Designing a Minibinder Against THEM4

The target is the acyl-coenzyme A thioesterase THEM4 from Chloroflexota, or possibly one domain of it. The binder is a helical miniprotein of 94 residues.

Target sequence: MDLNDTTDYQRCFACGQHNPSSLKMTFRTEENTVVSDFRPREEHQGFPGVIHGGIIATALDEGLNRASVLADKPTWTMTGRLDIRYRRYVPYGPLLRVRASLVSRRGRMVQASGKLTLAEDESVVLAEAQGTFMALTPELLDTMMQEYPGMRAFFESEEN

Starting binder: SEREELTPARRELRAILREMFRNAGDPGRLQELAERAREIIARVAAKFDDESLRRYVRILENAQKEAAETGDTDEFLLVLLRTLFMATMTLKNL

Predicted complex (target, then binder):
């Protein structure tokens, strides 16, 4: 994402391009998956040389949430549940890949799954996740717009 | 030159997104805005042969049909807002 985005959206911890602490993830669609290649910075480490588990959770949460775009009726969702299996240490340094898929959508409940791998070799599975996400309702979106000025600015920004 | 054309397209889509928000209760206006957005997204999708953008065009088409059939303007708005947001982000990544 470039300098033409809104300031409030750019603050996302996973995809925000104007958040210094963000993973700065960007996403593309490949067939029936969403994919992000990203490289955590030294500030995202837990043990020296290893990416913190909470950072891995952030990346997987964002990816699984983004899988909702694969549905016939994508809406904003909020994370209800995120289950992560940490398979291997995630090294600091290499380019990583999150790949996520839509599992199902029943009403406002969206289920998704995904994996964290090395970008160069997807057979190296570092972590996997499954999650349940709840689609926003018109009433809740309206409430958020009224109670959170940043949400209104998010939708109404002009210069990007 | 090709990337220079993406900036005006992104700006136009964001302007449409703002108008959708301002016209949340007007299904006729939302249909017009959706059609304008589809034209922009389809043009860029064809120029860059982008699968995500083609998917967004189909999503908008289906949303317009469903809204016309059901009269559910609120659900229509939610789909429009999310889809246009994703389209503007995709344009930034091209």
């Amino acid at each position: 994402m470039d300098l033409n985005d809104t300031t409030d959206y750019q603050r996302c911890f996973a995809c925000g391009q104007h958040n210094p602490s963000s993973l700065k993830m960007t996403f593309r669609t490949e067939e029936n998956t969403v994919v992000s290649d990203f490289r955590p910075r030294e500030e995202h480490q837990g043990f020296p040389g290893v990416i913190h588990g909470g950072i891995i959770a952030t990346a997987l949460d964002e990816g699984l949430n983004r899988a909702s775009v694969l549905a016939d009726k994508p809406t904003w969702t909020m994370t209800g549940r995120l289950d992560i299996r940490y398979r291997r240490y995630v090294p600091y340094g290499p380019l990583l890949r999150v790949r996520a898929s839509l599992v199902s959508r029943r009403g406002r409940m969206v289920q998704a799954s995904g994996k964290l791998t090395l970008a160069e070799d997807e057979s190296v599975v570092l972590a996997e996740a499954q999650g349940t996400f709840m689609a926003l309702t018109p009433e809740l979106l309206d409430t958020m717009m009224q109670e959170y000025p940043g949400m209104r600015a998010f939708f109404e920004s002009e210069e990007n | 030159s090709e990337r220079e054309e993406l900036t005006p397209a992104r700006r136009e889509l964001r302007a449409i997104l703002r108008e959708m928000f301002r016209n949340a209760g007007d299904p006729g206006r939302l249909q017009e805005l959706a059609e304008r957005a589809r034209e922009i997204i389809a043009r860029v999708a064809a120029k860059f042969d982008d699968e995500s953008l083609r998917r967004y065009v189909r999503i908008l088409e289906n949303a317009q049909k469903e809204a016309a059939e059901t009269g559910d303007t609120d659900e229509f708005l939610l789909v429009l807002l999310r889809t246009l947001f994703m389209a503007t982000m995709t344009l930034k990544n091209l």

The site includes the target's stretch from Val69 to Trp76, a patch from Leu136 to Met145, and the acidic tail ending at Asn160. Every structure and binding effect described here is computed, not measured. Each mutant carries edits to the template, meaning the best binder so far, and is compared with it.

1. What happens on changing tyrosine 56 to phenylalanine and threonine 83 to serine? Tyr56 rests against target Val69, while Thr83 grazes target Pro74.

Prediction: The effect is negative, and no reliable pose emerges. Only a hydroxyl and a methyl group are removed, but there are no contacts to show which matters.

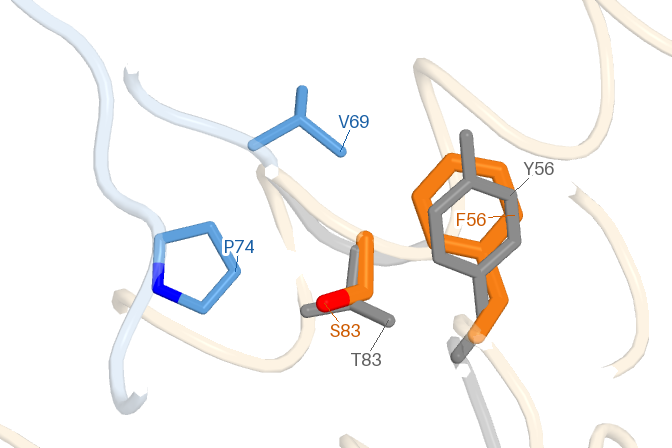
Tyrosine 56 to phenylalanine and threonine 83 to serine, with old side chains gray, new ones orange, and target Val69 and Pro74 blue. In every panel, a dashed line is a polar contact in that particular model; the text counts only contacts that most of the models share.

2. How about methionine 20 to isoleucine, aspartate 50 to asparagine and leucine 78 to methionine? Only Leu78 has steady partners, target Thr137, Pro138 and Leu141.

Prediction: Computed binding is much stronger, and this mutant becomes the template. Met78 keeps those partners and adds target Leu136, while the other edited residues stay out of steady contact. The pose shifts, and binder Arg55 gains hydrogen bonds to the target backbone at Val69 and Ala71, as does binder Arg10 at Asn160. Longer, flexible methionine may fit this patch better, though its contribution is not isolated.

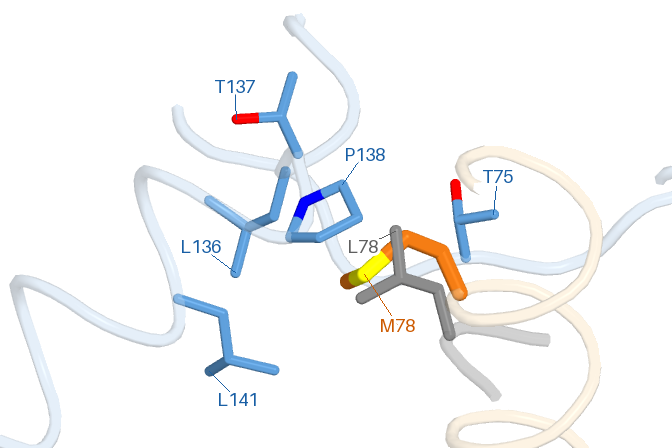
Leucine 78 to methionine, beside target Leu136, Thr137, Pro138 and Leu141.

3. What follows from aspartate 74 to leucine and lysine 92 to serine? Asp74 touches target Pro138 near the like-charged Glu139, and Lys92 hydrogen-bonds to the backbone of target Glu159.

Prediction: The pair is computed to be highly unfavorable. The binder cannot be placed with confidence, so blaming the lost polar groups is only a guess.

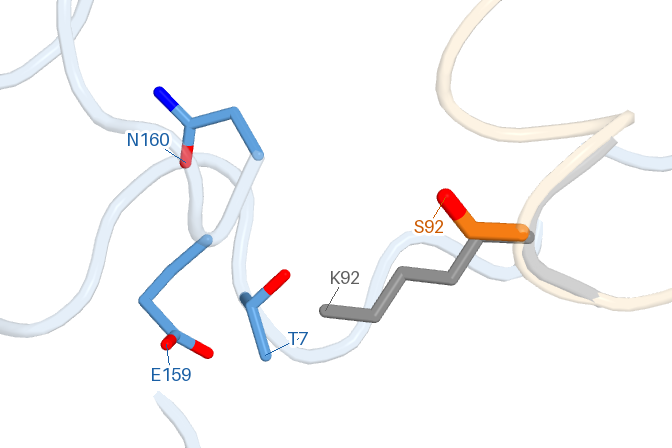
Lysine 92 to serine, overlaid on the template's pose near target Glu159 and Asn160.

4. Where do arginine 18 to glutamine, phenylalanine 85 to leucine and methionine 89 to tyrosine lead? Arg18 skims target Glu156 and Glu158. Phe85 lies against target Trp76, Phe154 and Asn160, and Met89 shares that last partner.

Prediction: This mutant scores far below the template. Gln18 meets target Glu156, Leu85 target Trp76 and Phe155, and Tyr89 target Glu159. Binder Arg10 and Arg14 lose hydrogen bonds to the tail, suggesting that the new packing holds it less well.

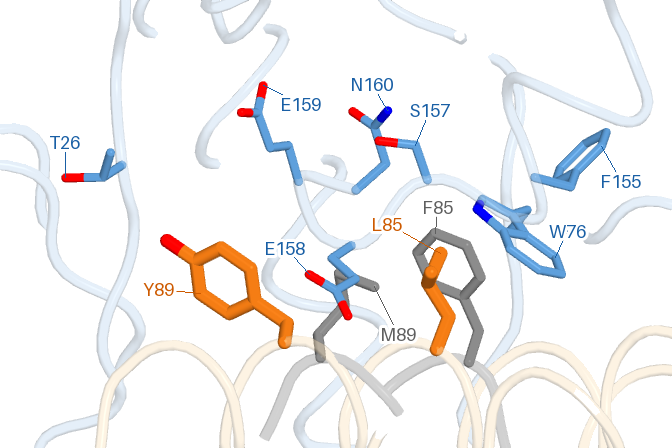
Phenylalanine 85 to leucine and methionine 89 to tyrosine, with target Trp76, Phe155, Glu159 and Asn160.

5. What of arginine 55 to asparagine, aspartate 74 to alanine and methionine 89 to glutamate? Arg55 bonds to the target backbone at Val69 and Ala71, Asp74 touches target Pro138, and Met89 touches target Asn160.

Prediction: Modelled binding is much weaker. In a shifted pose, Glu89 forms a salt bridge with target Arg66, but Asn55 only brushes target Thr29, and Ala74 hardly reaches target Pro138. Asparagine is probably too short to replace arginine's bonds.

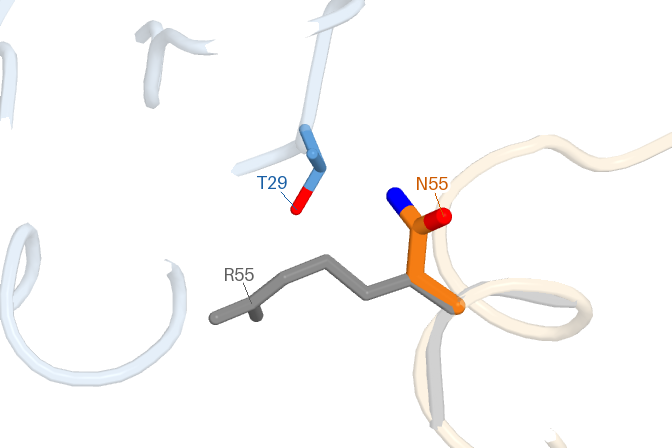
Arginine 55 to asparagine near target Thr29, with the old binder overlaid on the new pose.

6. How does the binder respond to arginine 14 to glutamine, tyrosine 56 to valine and isoleucine 59 to valine? Arg14 bonds to the backbone of target Phe155, Ser157 and Asn160. Tyr56 now lacks a steady partner, and Ile59 touches target Pro74.

Prediction: The effect is strongly negative. Val59 still reaches target Pro74, but Gln14 merely grazes target Glu158, and binder Arg10 loses its bond to the tail. Lost hydrogen bonding is a likely cause.

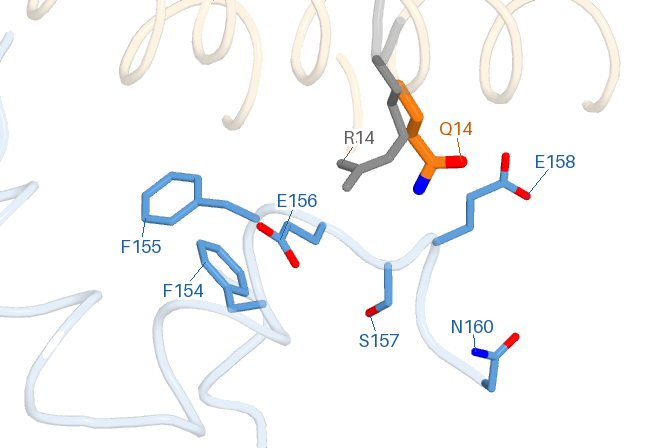
Arginine 14 to glutamine, alongside target Phe155, Ser157, Glu158 and Asn160.

7. What comes of phenylalanine 21 to leucine and leucine 84 to valine? Phe21 sits against target Leu141, Met145 and Phe155, while Leu84 has no lasting target contact.

Prediction: The mutant scores above the template and replaces it. Leu21 retains target Met145 and Phe155, and Val84 finds no steady partner. Leucine seems large enough for this hydrophobic patch, but the contacts do not explain the gain.

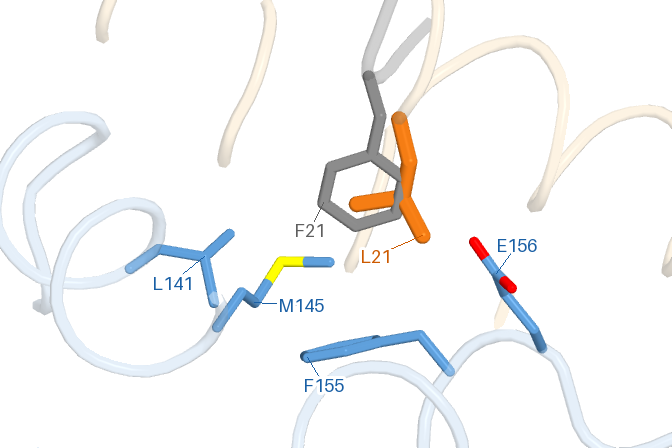
Phenylalanine 21 to leucine, with target Leu141, Met145 and Phe155.

8. And arginine 14 to serine with valine 79 to serine? Arg14 bonds to the backbone of target Ser157, and Val79 leans on target Lys73.

Prediction: Expected binding is far weaker. Ser14 makes only glancing contact with target Glu159 and Asn160, as does Ser79 with target Lys73 and Pro74. Serine presumably lacks both arginine's reach and valine's nonpolar surface.

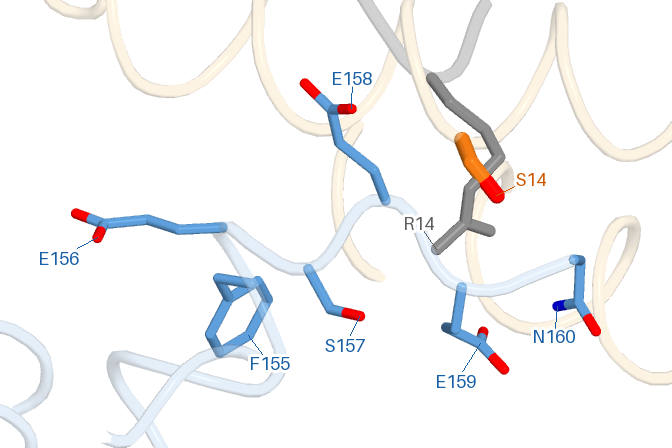
Arginine 14 to serine, near target Ser157, Glu159 and Asn160.

9. What results from leucine 21 to alanine, arginine 55 to glutamine and glutamate 75 to glutamine? Leu21 touches target Met145 and Phe155. Arg55 bonds to the target backbone at Val69, Leu70 and Ala71, and Glu75 forms a salt bridge with target Lys73.

Prediction: The set is computed to be very unfavorable. Ala21 keeps only target Phe155, Gln55 just brushes target Val69, and Gln75 touches target Lys73 without pairing charges. Glutamine probably cannot engage several backbone carbonyls as arginine's guanidinium group does.

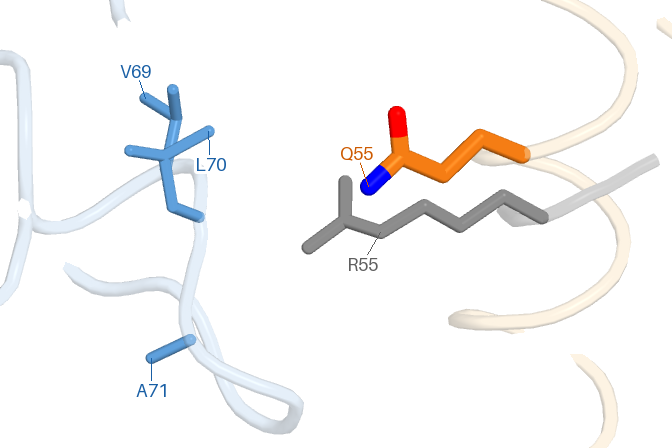
Arginine 55 to glutamine, beside target Val69, Leu70 and Ala71.

10. How do arginine 55 to tyrosine and aspartate 74 to valine fare? Arg55 holds that same backbone stretch, and Asp74 rests on target Pro138.

Prediction: They score far below the template and yield no dependable pose. Tyrosine's lone hydroxyl may be a poor substitute for arginine's donors, though valine could also contribute.

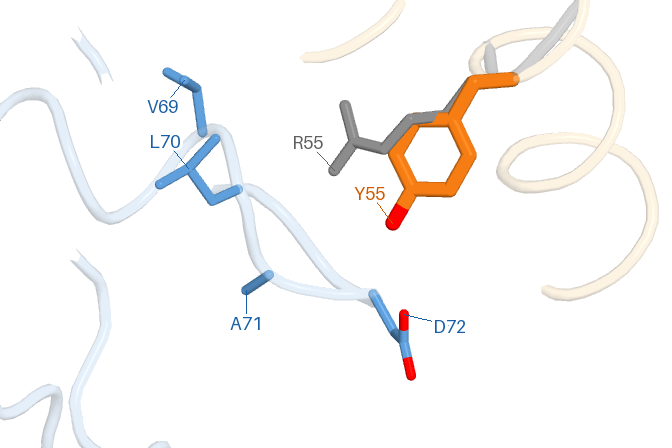
Arginine 55 to tyrosine, overlaid on the template's pose by target Val69 through Asp72.

11. What is the effect of leucine 21 to alanine, aspartate 74 to alanine and lysine 92 to methionine? Leu21 contacts target Met145 and Phe155, Asp74 contacts target Pro138, and Lys92 skims target Asn160.

Prediction: It is sharply negative. Ala21 loses target Met145, Ala74 scarcely meets target Pro138, and Met92 grazes target Thr6 and Gln10. The pose moves, and binder Arg14 and Arg55 lose backbone bonds, perhaps because the alanines give too little support.

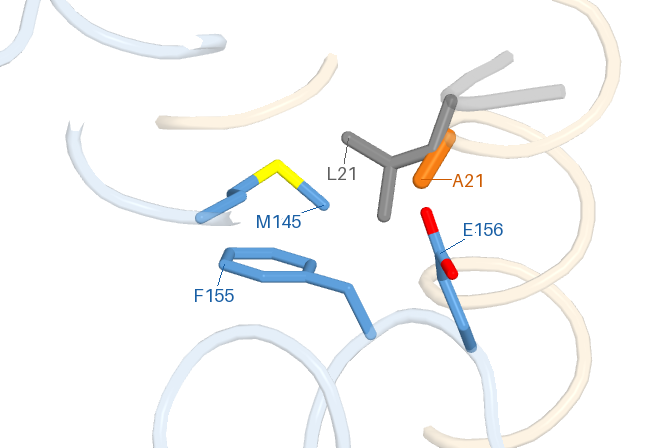
Leucine 21 to alanine, with target Met145 and Phe155.

12. What about leucine 17 to phenylalanine and glutamate 75 to methionine? Leu17 lightly touches target Phe155, and Glu75 has its salt bridge with target Lys73.

Prediction: The pair is computed to be favorable and enters the template. Phe17 settles against target Trp76 and Phe155, Met75 lies along target Arg108, and binder Arg10 gains a backbone bond to target Glu159. The added contacts appear to outweigh the lost salt bridge.

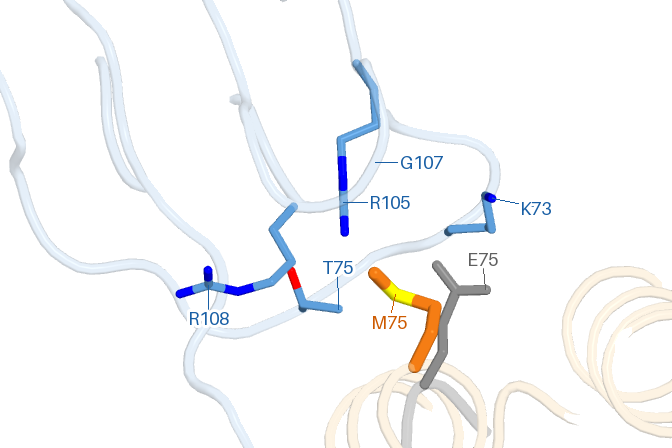
Glutamate 75 to methionine, near target Lys73 and Arg108.

13. What do arginine 55 to leucine and arginine 82 to tryptophan bring? Arg55 still bonds to the target backbone from Val69 to Ala71, while Arg82 lies across target Pro74, Thr75 and Trp76.

Prediction: Computed binding is much weaker, with no trustworthy pose. Leucine's side chain cannot donate hydrogen bonds, and rigid tryptophan may not fit where arginine does.

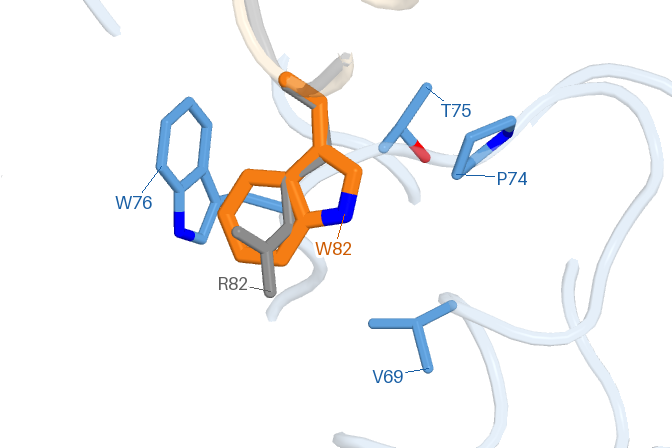
Arginine 82 to tryptophan, overlaid on the template's pose by target Pro74, Thr75 and Trp76.

14. Which way do phenylalanine 17 to leucine and methionine 75 to alanine go? Phe17 touches target Trp76 and Phe155, and Met75 touches target Arg108.

Prediction: The effect is large and negative. Leu17 hardly reaches target Phe155, Ala75 has no steady partner, and binder Arg10 and Arg14 lose tail contacts. Side-chain size likely matters at one or both positions.

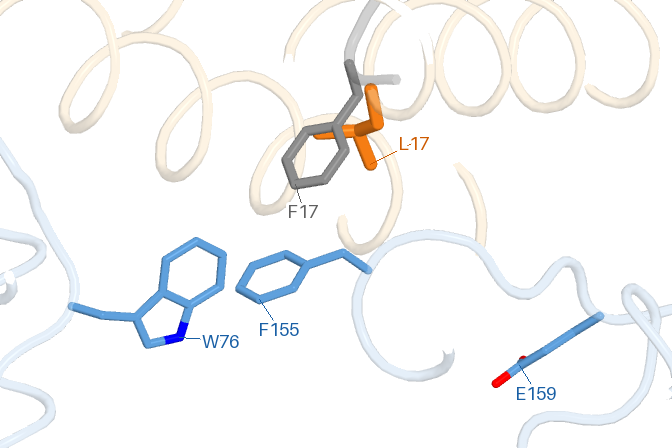
Phenylalanine 17 to leucine, with target Trp76 and Phe155.

15. What happens with methionine 75 to glutamate, phenylalanine 85 to methionine and lysine 92 to methionine? Met75 rests on target Arg108 and Phe85 on target Trp76, while Lys92 has no stable contact.

Prediction: The mutant scores far below the template. Glu75 regains the salt bridge to target Lys73, Met85 meets target Trp76 and Phe155, and Met92 meets target Asn160. These apparently fail to offset losing the target Arg108 contact, the binder's aromatic ring, or both.

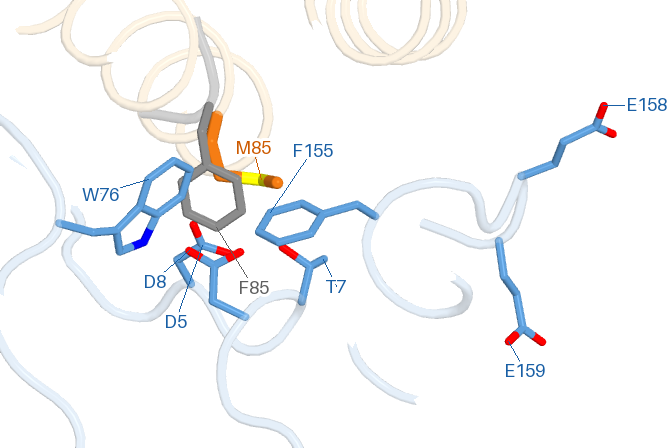
Phenylalanine 85 to methionine, beside target Trp76 and Phe155.

16. How do leucine 21 to glutamine and methionine 75 to glutamine compare? Leu21 contacts target Met145, and Met75 contacts target Arg108.

Prediction: Modelled binding is far weaker. Gln21 only skims target Met145 and Phe155, and Gln75 only skims target Lys73 and Arg105. Since the sizes are similar, added polarity is the likelier problem.

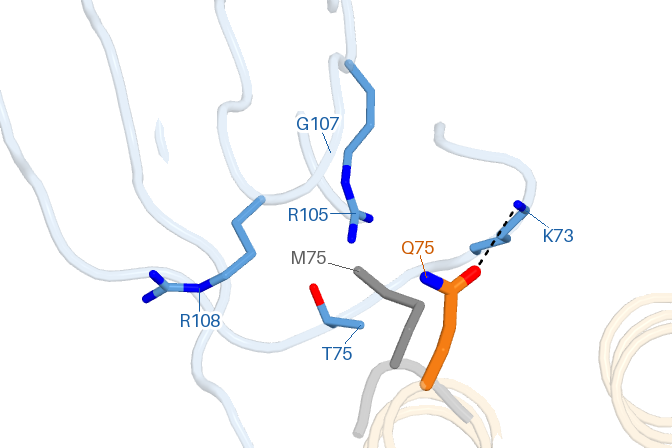
Methionine 75 to glutamine, near target Lys73, Arg105 and Arg108.

The best design is mutant 12, which also carries the edits of mutants 2 and 7. It scores far above the starting binder, and its interface is predicted with confidence.

Final binder: SEREELTPARRELRAIFREILRNAGDPGRLQELAERAREIIARVAAKFDNESLRRYVRILENAQKEAAETGDTDMFLMVLLRTVFMATMTLKNL

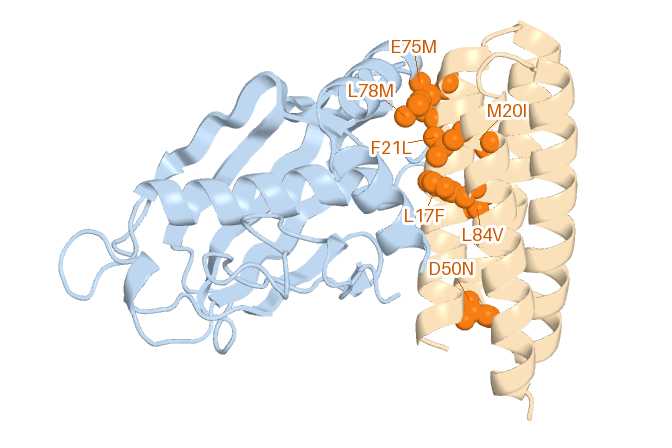
The final complex, with the target pale blue, the binder pale orange, and side chains that differ from the start as orange spheres.

What, then, does this target want? The predictions favor arginine at binder position 55 for the target backbone from Val69 to Ala71, and at 10 and 14 for the tail. They also favor substantial nonpolar side chains: Phe17 and Phe85 against target Trp76, Leu21 against target Met145, Met78 across target Leu136 to Leu141, and Met75 along target Arg108 in preference to a salt bridge with target Lys73. Binder Asp74, Val79 and Arg82 appear worth keeping.

The predictions disfavor replacing binder Arg14 or Arg55, putting alanine or glutamine at 21 or 75, and making 74 nonpolar. Because every mutant combines edits, each preference for a single position remains an inference.